The target is a bacterial DUF86 domain-containing protein.

Target sequence: MEEKKDFYKLVEEICIKDRRYKADAYEFVMQALHFTQGKLKKKAHLSGKELLLGIKDFAIEQYGPMSKTVLEHWGLTKTEDFGNIVFNMVGRKILSKTEEDSIADFKEVYAFQEAFGNVLRDVVIKEKI

Starting minibinder sequence: QNFFSSRFIKFSEEELKELFEPFYQELKELKKQGVLESEKEVEEIFNIFIDRFLKKLKKREQQ

In silico complex, binder last:
Amino acid sequence: MEEKKDFYKLVEEICIKDRRYKADAYEFVMQALHFTQGKLKKKAHLSGKELLLGIKDFAIEQYGPMSKTVLEHWGLTKTEDFGNIVFNMVGRKILSKTEEDSIADFKEVYAFQEAFGNVLRDVVIKEKI
Amino acid sequence: QNFFSSRFIKFSEEELKELFEPFYQELKELKKQGVLESEKEVEEIFNIFIDRFLKKLKKREQQ
Repeated sequence: MEEKKDFYKLVEEICIKDRRYKADAYEFVMQALHFTQGKLKKKAHLSGKELLLGIKDFAIEQYGPMSKTVLEHWGLTKTEDFGNIVFNMVGRKILSKTEEDSIADFKEVYAFQEAFGNVLRDVVIKEKI
Repeated sequence: QNFFSSRFIKFSEEELKELFEPFYQELKELKKQGVLESEKEVEEIFNIFIDRFLKKLKKREQQ
């Protein structure tokens, strides 16, 4: 289908110009967006903060204790990185934004250590019983 | 529900090695903090979690 080819082609083009993030990261954010919309029963526009909270839940659901490691492997170390992913996709018209949407909405929303850094520790402590 | 079907998100054998090394170092850090008590315990937990991770990835790829 042309739309599927358009997404993958556009992401490959983004990655040529912006080498910070692997193509995997773009697909991950799209999947997290759909997950978050389903979870909130919200087909309309998500705010940056809504998306970031949904990304947190989705990453942990998909990768559990490996969540931080997987995200870092893709070049993602802070919440602003998800903003860069989103705005790169807006620039290629994969996503749209409102005038209220800003990269600032993605800055310092949570530290990855806060969101992902205790998943391993918590599972280890719980399962040592 | 197969929410997840992916063309970019795949992990080659080389990429899996790159993921597991820093993950192993996280477990070693837990040992330094006293959460894990021995190198044997680090190895046991590492093997359990990488087996779970790989099993979950294999299940998705069969979709």

All structures and binding effects described here are computed predictions, not laboratory measurements.

Problem: Consider swapping binder leucine 19 to phenylalanine and arginine 52 to alanine. Leu19, in helix 2, rests against target Thr69, Val70 and His73, while Arg52, in helix 3, forms a salt bridge with target Glu127. Does the pair raise, lower or preserve predicted binding?

Solution: It lowers predicted binding sharply, so the starting design remains the parent, the best design so far. Phe19 trades target Thr69 for Met66, Ala52 loses the bridge, and binder residues 7 and 8 lose backbone hydrogen bonds to target Glu27. The bulky ring, the missing charge or both may be responsible.

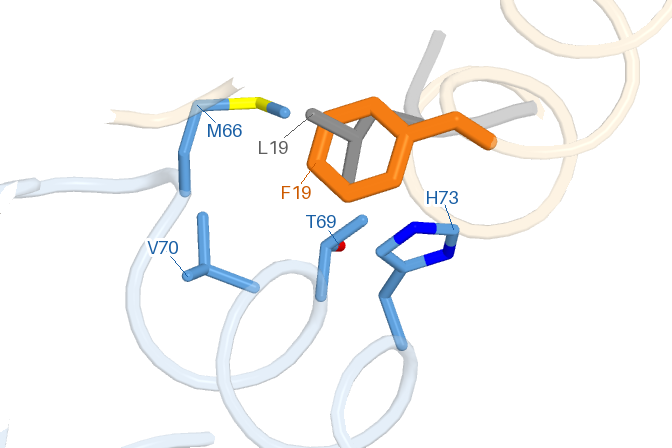
Leucine 19 to phenylalanine, with the old side chain gray, the new one orange, and target Met66, Thr69, Val70 and His73 blue. Here and below, any dashes link polar atoms that lie close in one sampled model; only those that persist from model to model count as bonds in the text.

Problem: Is a mutant taking serine 6 to glycine, arginine 7 to phenylalanine and lysine 56 to arginine predicted to strengthen or weaken binding? Binder Ser6, in helix 1, grazes target Glu27 and Gln31. Arg7, in the following loop, touches target Tyr8, makes a backbone hydrogen bond to Glu27 and lies near Lys4. Lys56, in helix 3, bonds to the backbone of target Glu61.

Solution: It is predicted to strengthen binding and becomes the parent. Gly6 has no steady contact, Phe7 makes a backbone hydrogen bond to target Gln31, and Arg56 keeps the existing bond. Binder Phe11 and Ile50 gain target Tyr63 and Met66 respectively, while binder Phe8 loses contacts. Removing a positive charge beside target Lys4 may help, though no swap is tested alone.

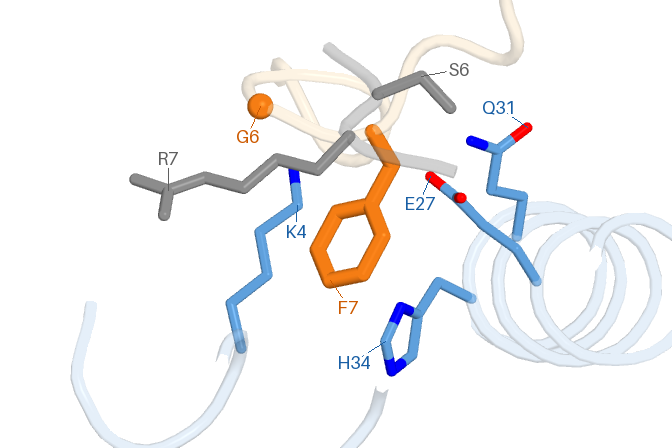
Arginine 7 to phenylalanine and serine 6 to glycine near target Lys4, Glu27, Gln31 and His34, with the old binder overlaid on the new pose.

Problem: Would you keep or drop glutamine 1 to serine? This residue, at the binder's tip, has no steady contact with the target.

Solution: Either way; predicted binding hardly shifts, and the parent stays. Ser1 is equally detached, which probably explains the indifference.

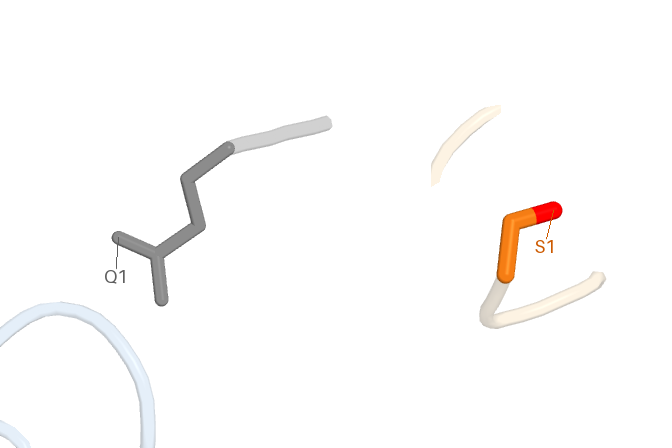
Glutamine 1 to serine, with the old binder overlaid on the new pose and no target residue nearby.

Problem: Consider proline 22 to valine in binder helix 2, where the proline just brushes target Thr69. Does it raise, lower or preserve predicted binding?

Solution: It raises predicted binding, and this mutant becomes the parent. Val22 settles against target Thr69, although binder Glu18 and Ile50 lose target His73 and Met66 respectively. Valine plausibly fits the threonine's methyl group better, and it restores the backbone hydrogen bond donor that proline denies a helix.

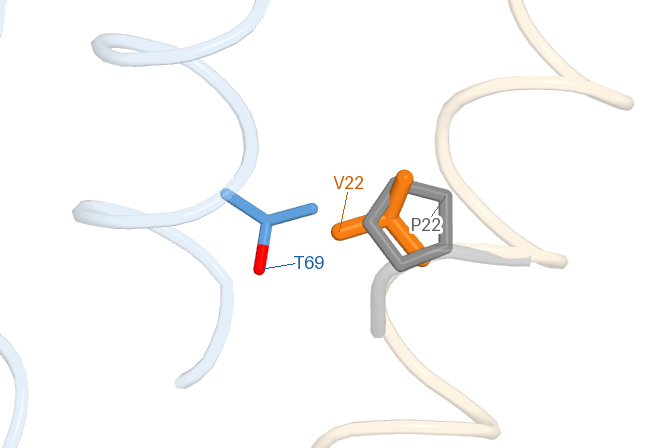
Proline 22 to valine beside target Thr69.

Problem: Is swapping isoleucine 45 to methionine and phenylalanine 49 to isoleucine, both in binder helix 3, predicted to strengthen or weaken binding? Ile45 scarcely reaches target Val124, whereas Phe49 spans target Pro65, Leu120, Val123, Val124 and Glu127.

Solution: The pair is predicted to strengthen it, and both swaps enter the parent. Met45 lies against target Val124 and Glu127, and Ile49 keeps Pro65 and Val123. Binder Ile50 regains target Met66, while binder Leu30 loses target Arg121. A long, flexible chain and a compact neighbor may share this largely nonpolar surface more comfortably than the old pair.

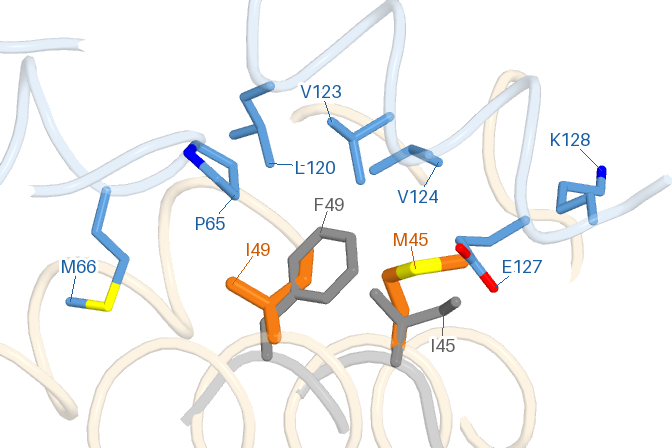
Isoleucine 45 to methionine and phenylalanine 49 to isoleucine among target residues including Pro65, Val123, Val124 and Glu127.

Problem: Would you keep or drop glutamate 13 to aspartate? Glu13 sits early in binder helix 2, without a lasting target contact.

Solution: Either would do; modelled binding is about the same, so the parent stands. Asp13 keeps the charge and likewise finds no partner.

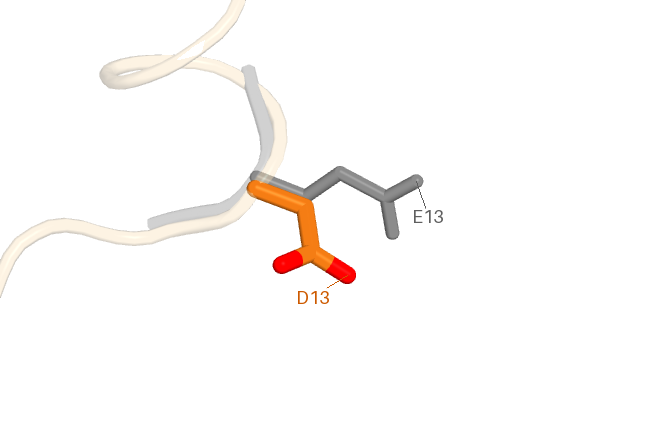
Glutamate 13 to aspartate, with no target residue close enough to draw.

Problem: Consider phenylalanine 3 to tyrosine, glutamate 37 to arginine and phenylalanine 53 to leucine. Binder Phe3, in helix 1, touches target Lys4; Glu37, in a loop, skims target Lys128; and Phe53, in helix 3, nestles against target Tyr63, Met66 and Val70. Does predicted binding rise, fall or hold?

Solution: Predicted binding falls, and the parent stays. Tyr3 has no steady contact, Leu53 misses target Val70, and Arg37 puts a positive charge near target Lys128. The salt bridge from binder Glu41 to that lysine disappears, as does the hydrogen bond from binder Gln33 to target Arg121. Repulsion and thinner packing could both contribute.

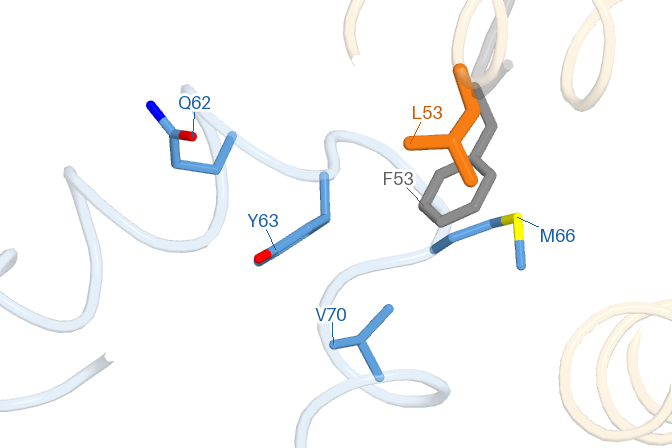
Phenylalanine 53 to leucine beside target Gln62, Tyr63, Met66 and Val70.

Problem: Are phenylalanine 8 to proline and arginine 60 to leucine together predicted to strengthen or weaken binding? Binder loop residue Phe8 now only grazes target Gln31, and Arg60, in helix 3, touches and hydrogen bonds to target Gln62.

Solution: Neither; predicted binding stays about the same, and the parent is retained. Pro8 has no steady contact, while Leu60 still leans on target Gln62 without the hydrogen bond, suggesting that this bond adds little.

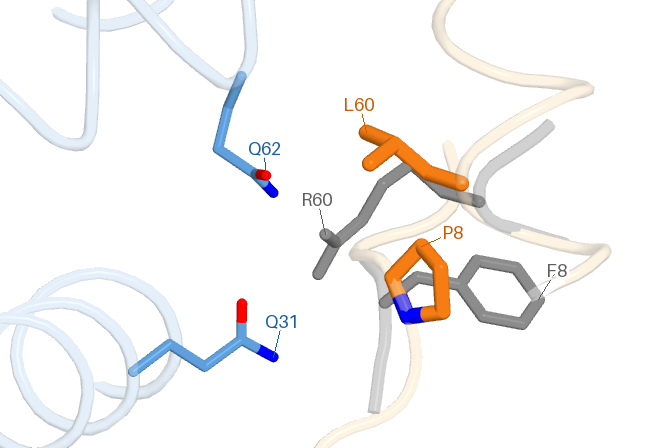
Phenylalanine 8 to proline and arginine 60 to leucine, with target Gln31 and Gln62.

Problem: Would you keep or drop a mutant with leucine 36 to isoleucine and aspartate 51 to lysine? Binder loop residue Leu36 meets target Val124 and Lys128, while Asp51, in helix 3, has no regular target partner.

Solution: Either way; computed binding barely moves, and the parent continues. Ile36 keeps only target Val124, and Lys51 stays free. Binder Leu30, Glu41 and Ile50 lose target Val124, Lys128 and Met66 respectively. The contacts do not explain why these losses cost so little.

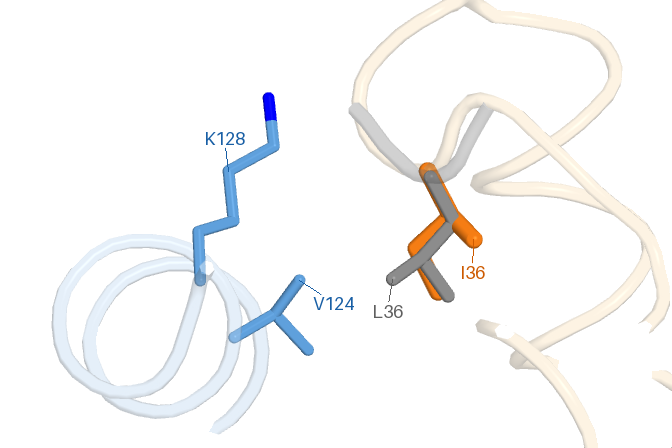
Leucine 36 to isoleucine beside target Val124 and Lys128.

Problem: Consider leucine 16 to lysine and glutamate 26 to aspartate in binder helix 2. Leu16 makes no steady target contact, while Glu26 hydrogen bonds to target Thr69 near the like charge of target Glu72. Do they raise, lower or preserve predicted binding?

Solution: They roughly preserve predicted binding, and neither is carried forward. Lys16 stays off the target, and Asp26 keeps the hydrogen bond without the close approach to target Glu72. That repulsion may therefore be minor.

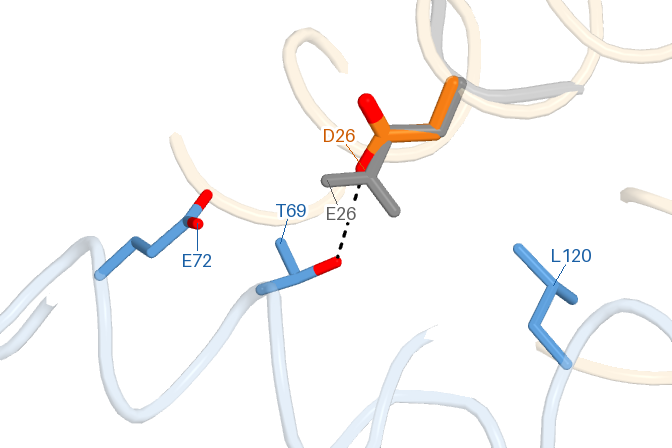
Glutamate 26 to aspartate near target Thr69, Glu72 and Leu120.

Problem: Is glutamine 1 to serine predicted to strengthen or weaken binding in the current parent, whose Gln1 lightly touches target His34?

Solution: Neither; predicted binding is much the same, and the parent is unchanged. Ser1 makes no lasting contact, while binder Asn2 picks up target His34, perhaps replacing one marginal contact with another.

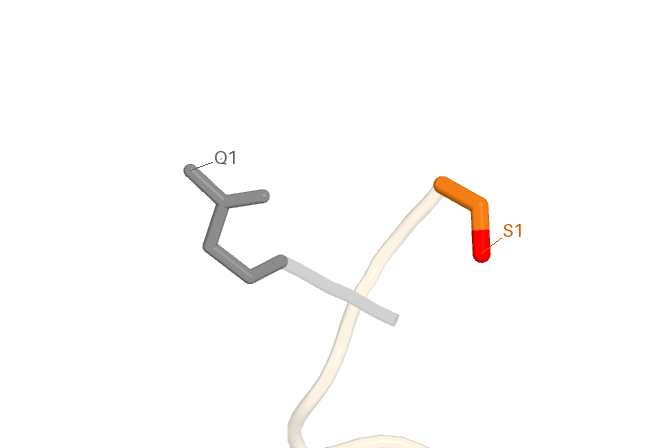
Glutamine 1 to serine, with the old binder superimposed on the new pose and no target residue in range.

Problem: Would you keep or drop leucine 27 to glutamate? Leu27, in binder helix 2, presses against target Leu120.

Solution: Drop it; predicted binding suffers badly. The mutant cannot be placed reliably on the target, so its contacts are unknown. The likely cause is the cost of burying a charge where two oily side chains meet.

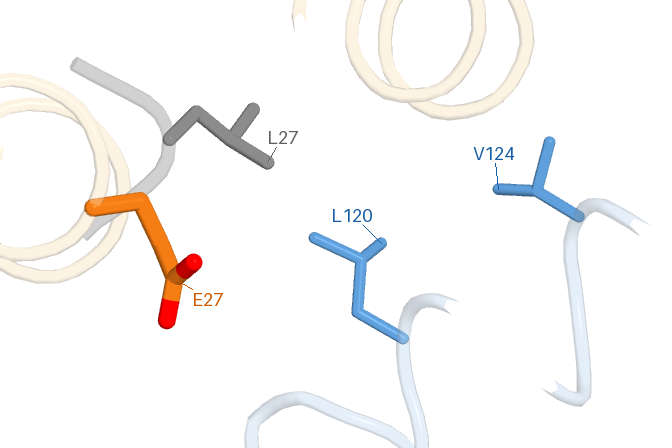
Leucine 27 to glutamate, with target Leu120 and Val124.

Problem: Consider phenylalanine 23 to valine, leucine 30 to valine and phenylalanine 53 to methionine. In binder helix 2, Phe23 covers target Met66, Thr69 and Leu120, and Leu30 meets target Leu120 and Val124. Binder Phe53 touches target Tyr63, Met66 and Val70. Does this raise, lower or preserve predicted binding?

Solution: It lowers predicted binding greatly, so the parent stays. Val23 keeps only target Met66, Val30 trades target Leu120 for Arg121, and Met53 loses target Val70. Contacts also shift at binder Ile49 and Ile50. All three replacements are nonpolar, which suggests that size and shape matter, though the blame cannot be apportioned.

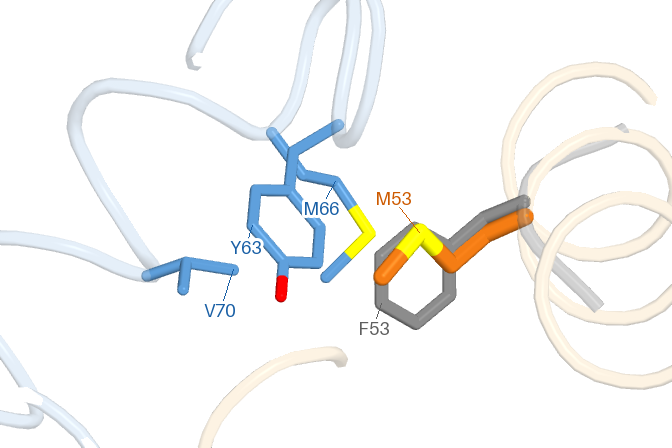
Phenylalanine 53 to methionine beside target Tyr63, Met66 and Val70.

Problem: Is leucine 19 to phenylalanine, paired with glutamate 37 to valine, predicted to strengthen or weaken binding? Binder Leu19 still rests on target Thr69, Val70 and His73, and binder Glu37 just reaches target Lys128.

Solution: It is predicted to weaken binding severely and is discarded. No trustworthy bound arrangement emerges. Both mutants carrying Phe19 fare very poorly, hinting that the ring fits badly here, although each includes a second swap.

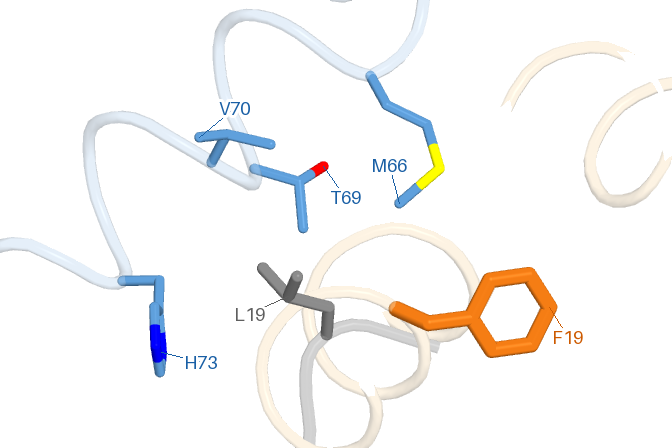
Leucine 19 to phenylalanine, with the mutant laid onto the parent's pose beside target Met66, Thr69, Val70 and His73.

Problem: Would you keep or drop serine 5 to lysine? Ser5, in binder helix 1, has no persistent target contact.

Solution: Either way; expected binding is about level, and the parent remains. Lys5 only brushes target Lys4, probably too loosely for the like charges to matter.

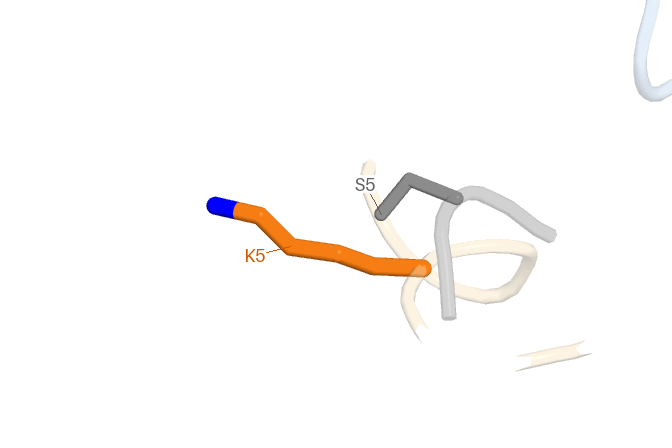
Serine 5 to lysine, with no target residue near enough to show.

Problem: Consider lysine 55 to glutamate, at a position in binder helix 3 with no steady target partner. Does it raise, lower or preserve predicted binding?

Solution: It preserves predicted binding, and the parent is kept. Glu55 also stays clear of the target, so the reversed charge presumably faces solvent.

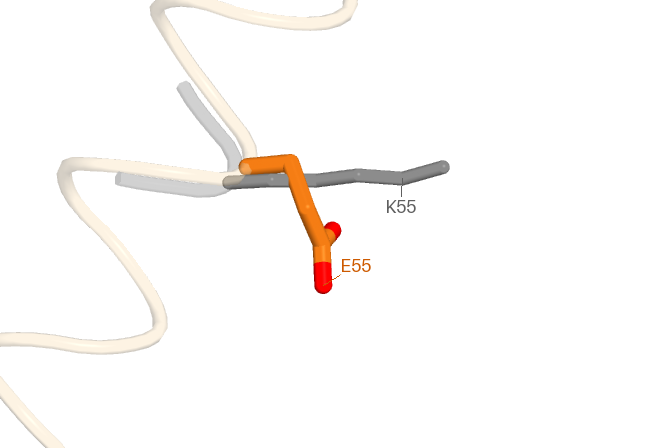
Lysine 55 to glutamate, with no target residue nearby.

The best design carries serine 6 to glycine, arginine 7 to phenylalanine, proline 22 to valine, isoleucine 45 to methionine, phenylalanine 49 to isoleucine and lysine 56 to arginine. Its interface is modelled with confidence, and it is predicted to bind far better than the starting design.

Final sequence: QNFFSGFFIKFSEEELKELFEVFYQELKELKKQGVLESEKEVEEMFNIIIDRFLKRLKKREQQ

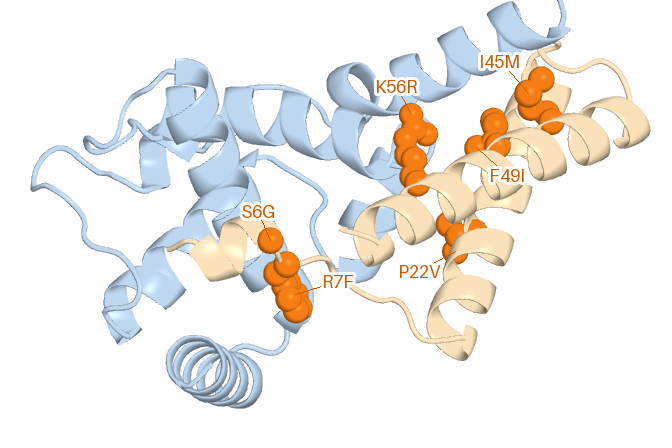
The whole final complex, with the target pale blue, the binder pale orange and the side chains that differ from the start as orange spheres.

The predictions favor a closely fitted nonpolar face over target Tyr63, Met66, Thr69 and Val70, continuing onto Leu120, Val123 and Val124. On the binder, that means leucines at 19, 27 and 30, aromatic rings at 23 and 53, valine rather than proline at 22, and a long methionine at 45 beside a compact isoleucine at 49. Of these, only positions 22 and 27 are tested alone. Binder Ile9 and Phe11, never swapped, extend the face to target Trp74.

Around the edge, the predictions favor an uncharged binder residue 7 near target Lys4, and salt bridges from binder Glu41 and Arg52 to target Lys128 and Glu127, although this evidence comes from combined swaps and one mutant loses the Glu41 bridge harmlessly. They argue against glutamate at binder position 27 and against shrinking 23, 30 and 53 together, and more tentatively against a ring at 19 or a positive charge at 37. Swaps at binder positions with little target contact, such as 1, 5, 13 and 55, leave predicted binding about where it is.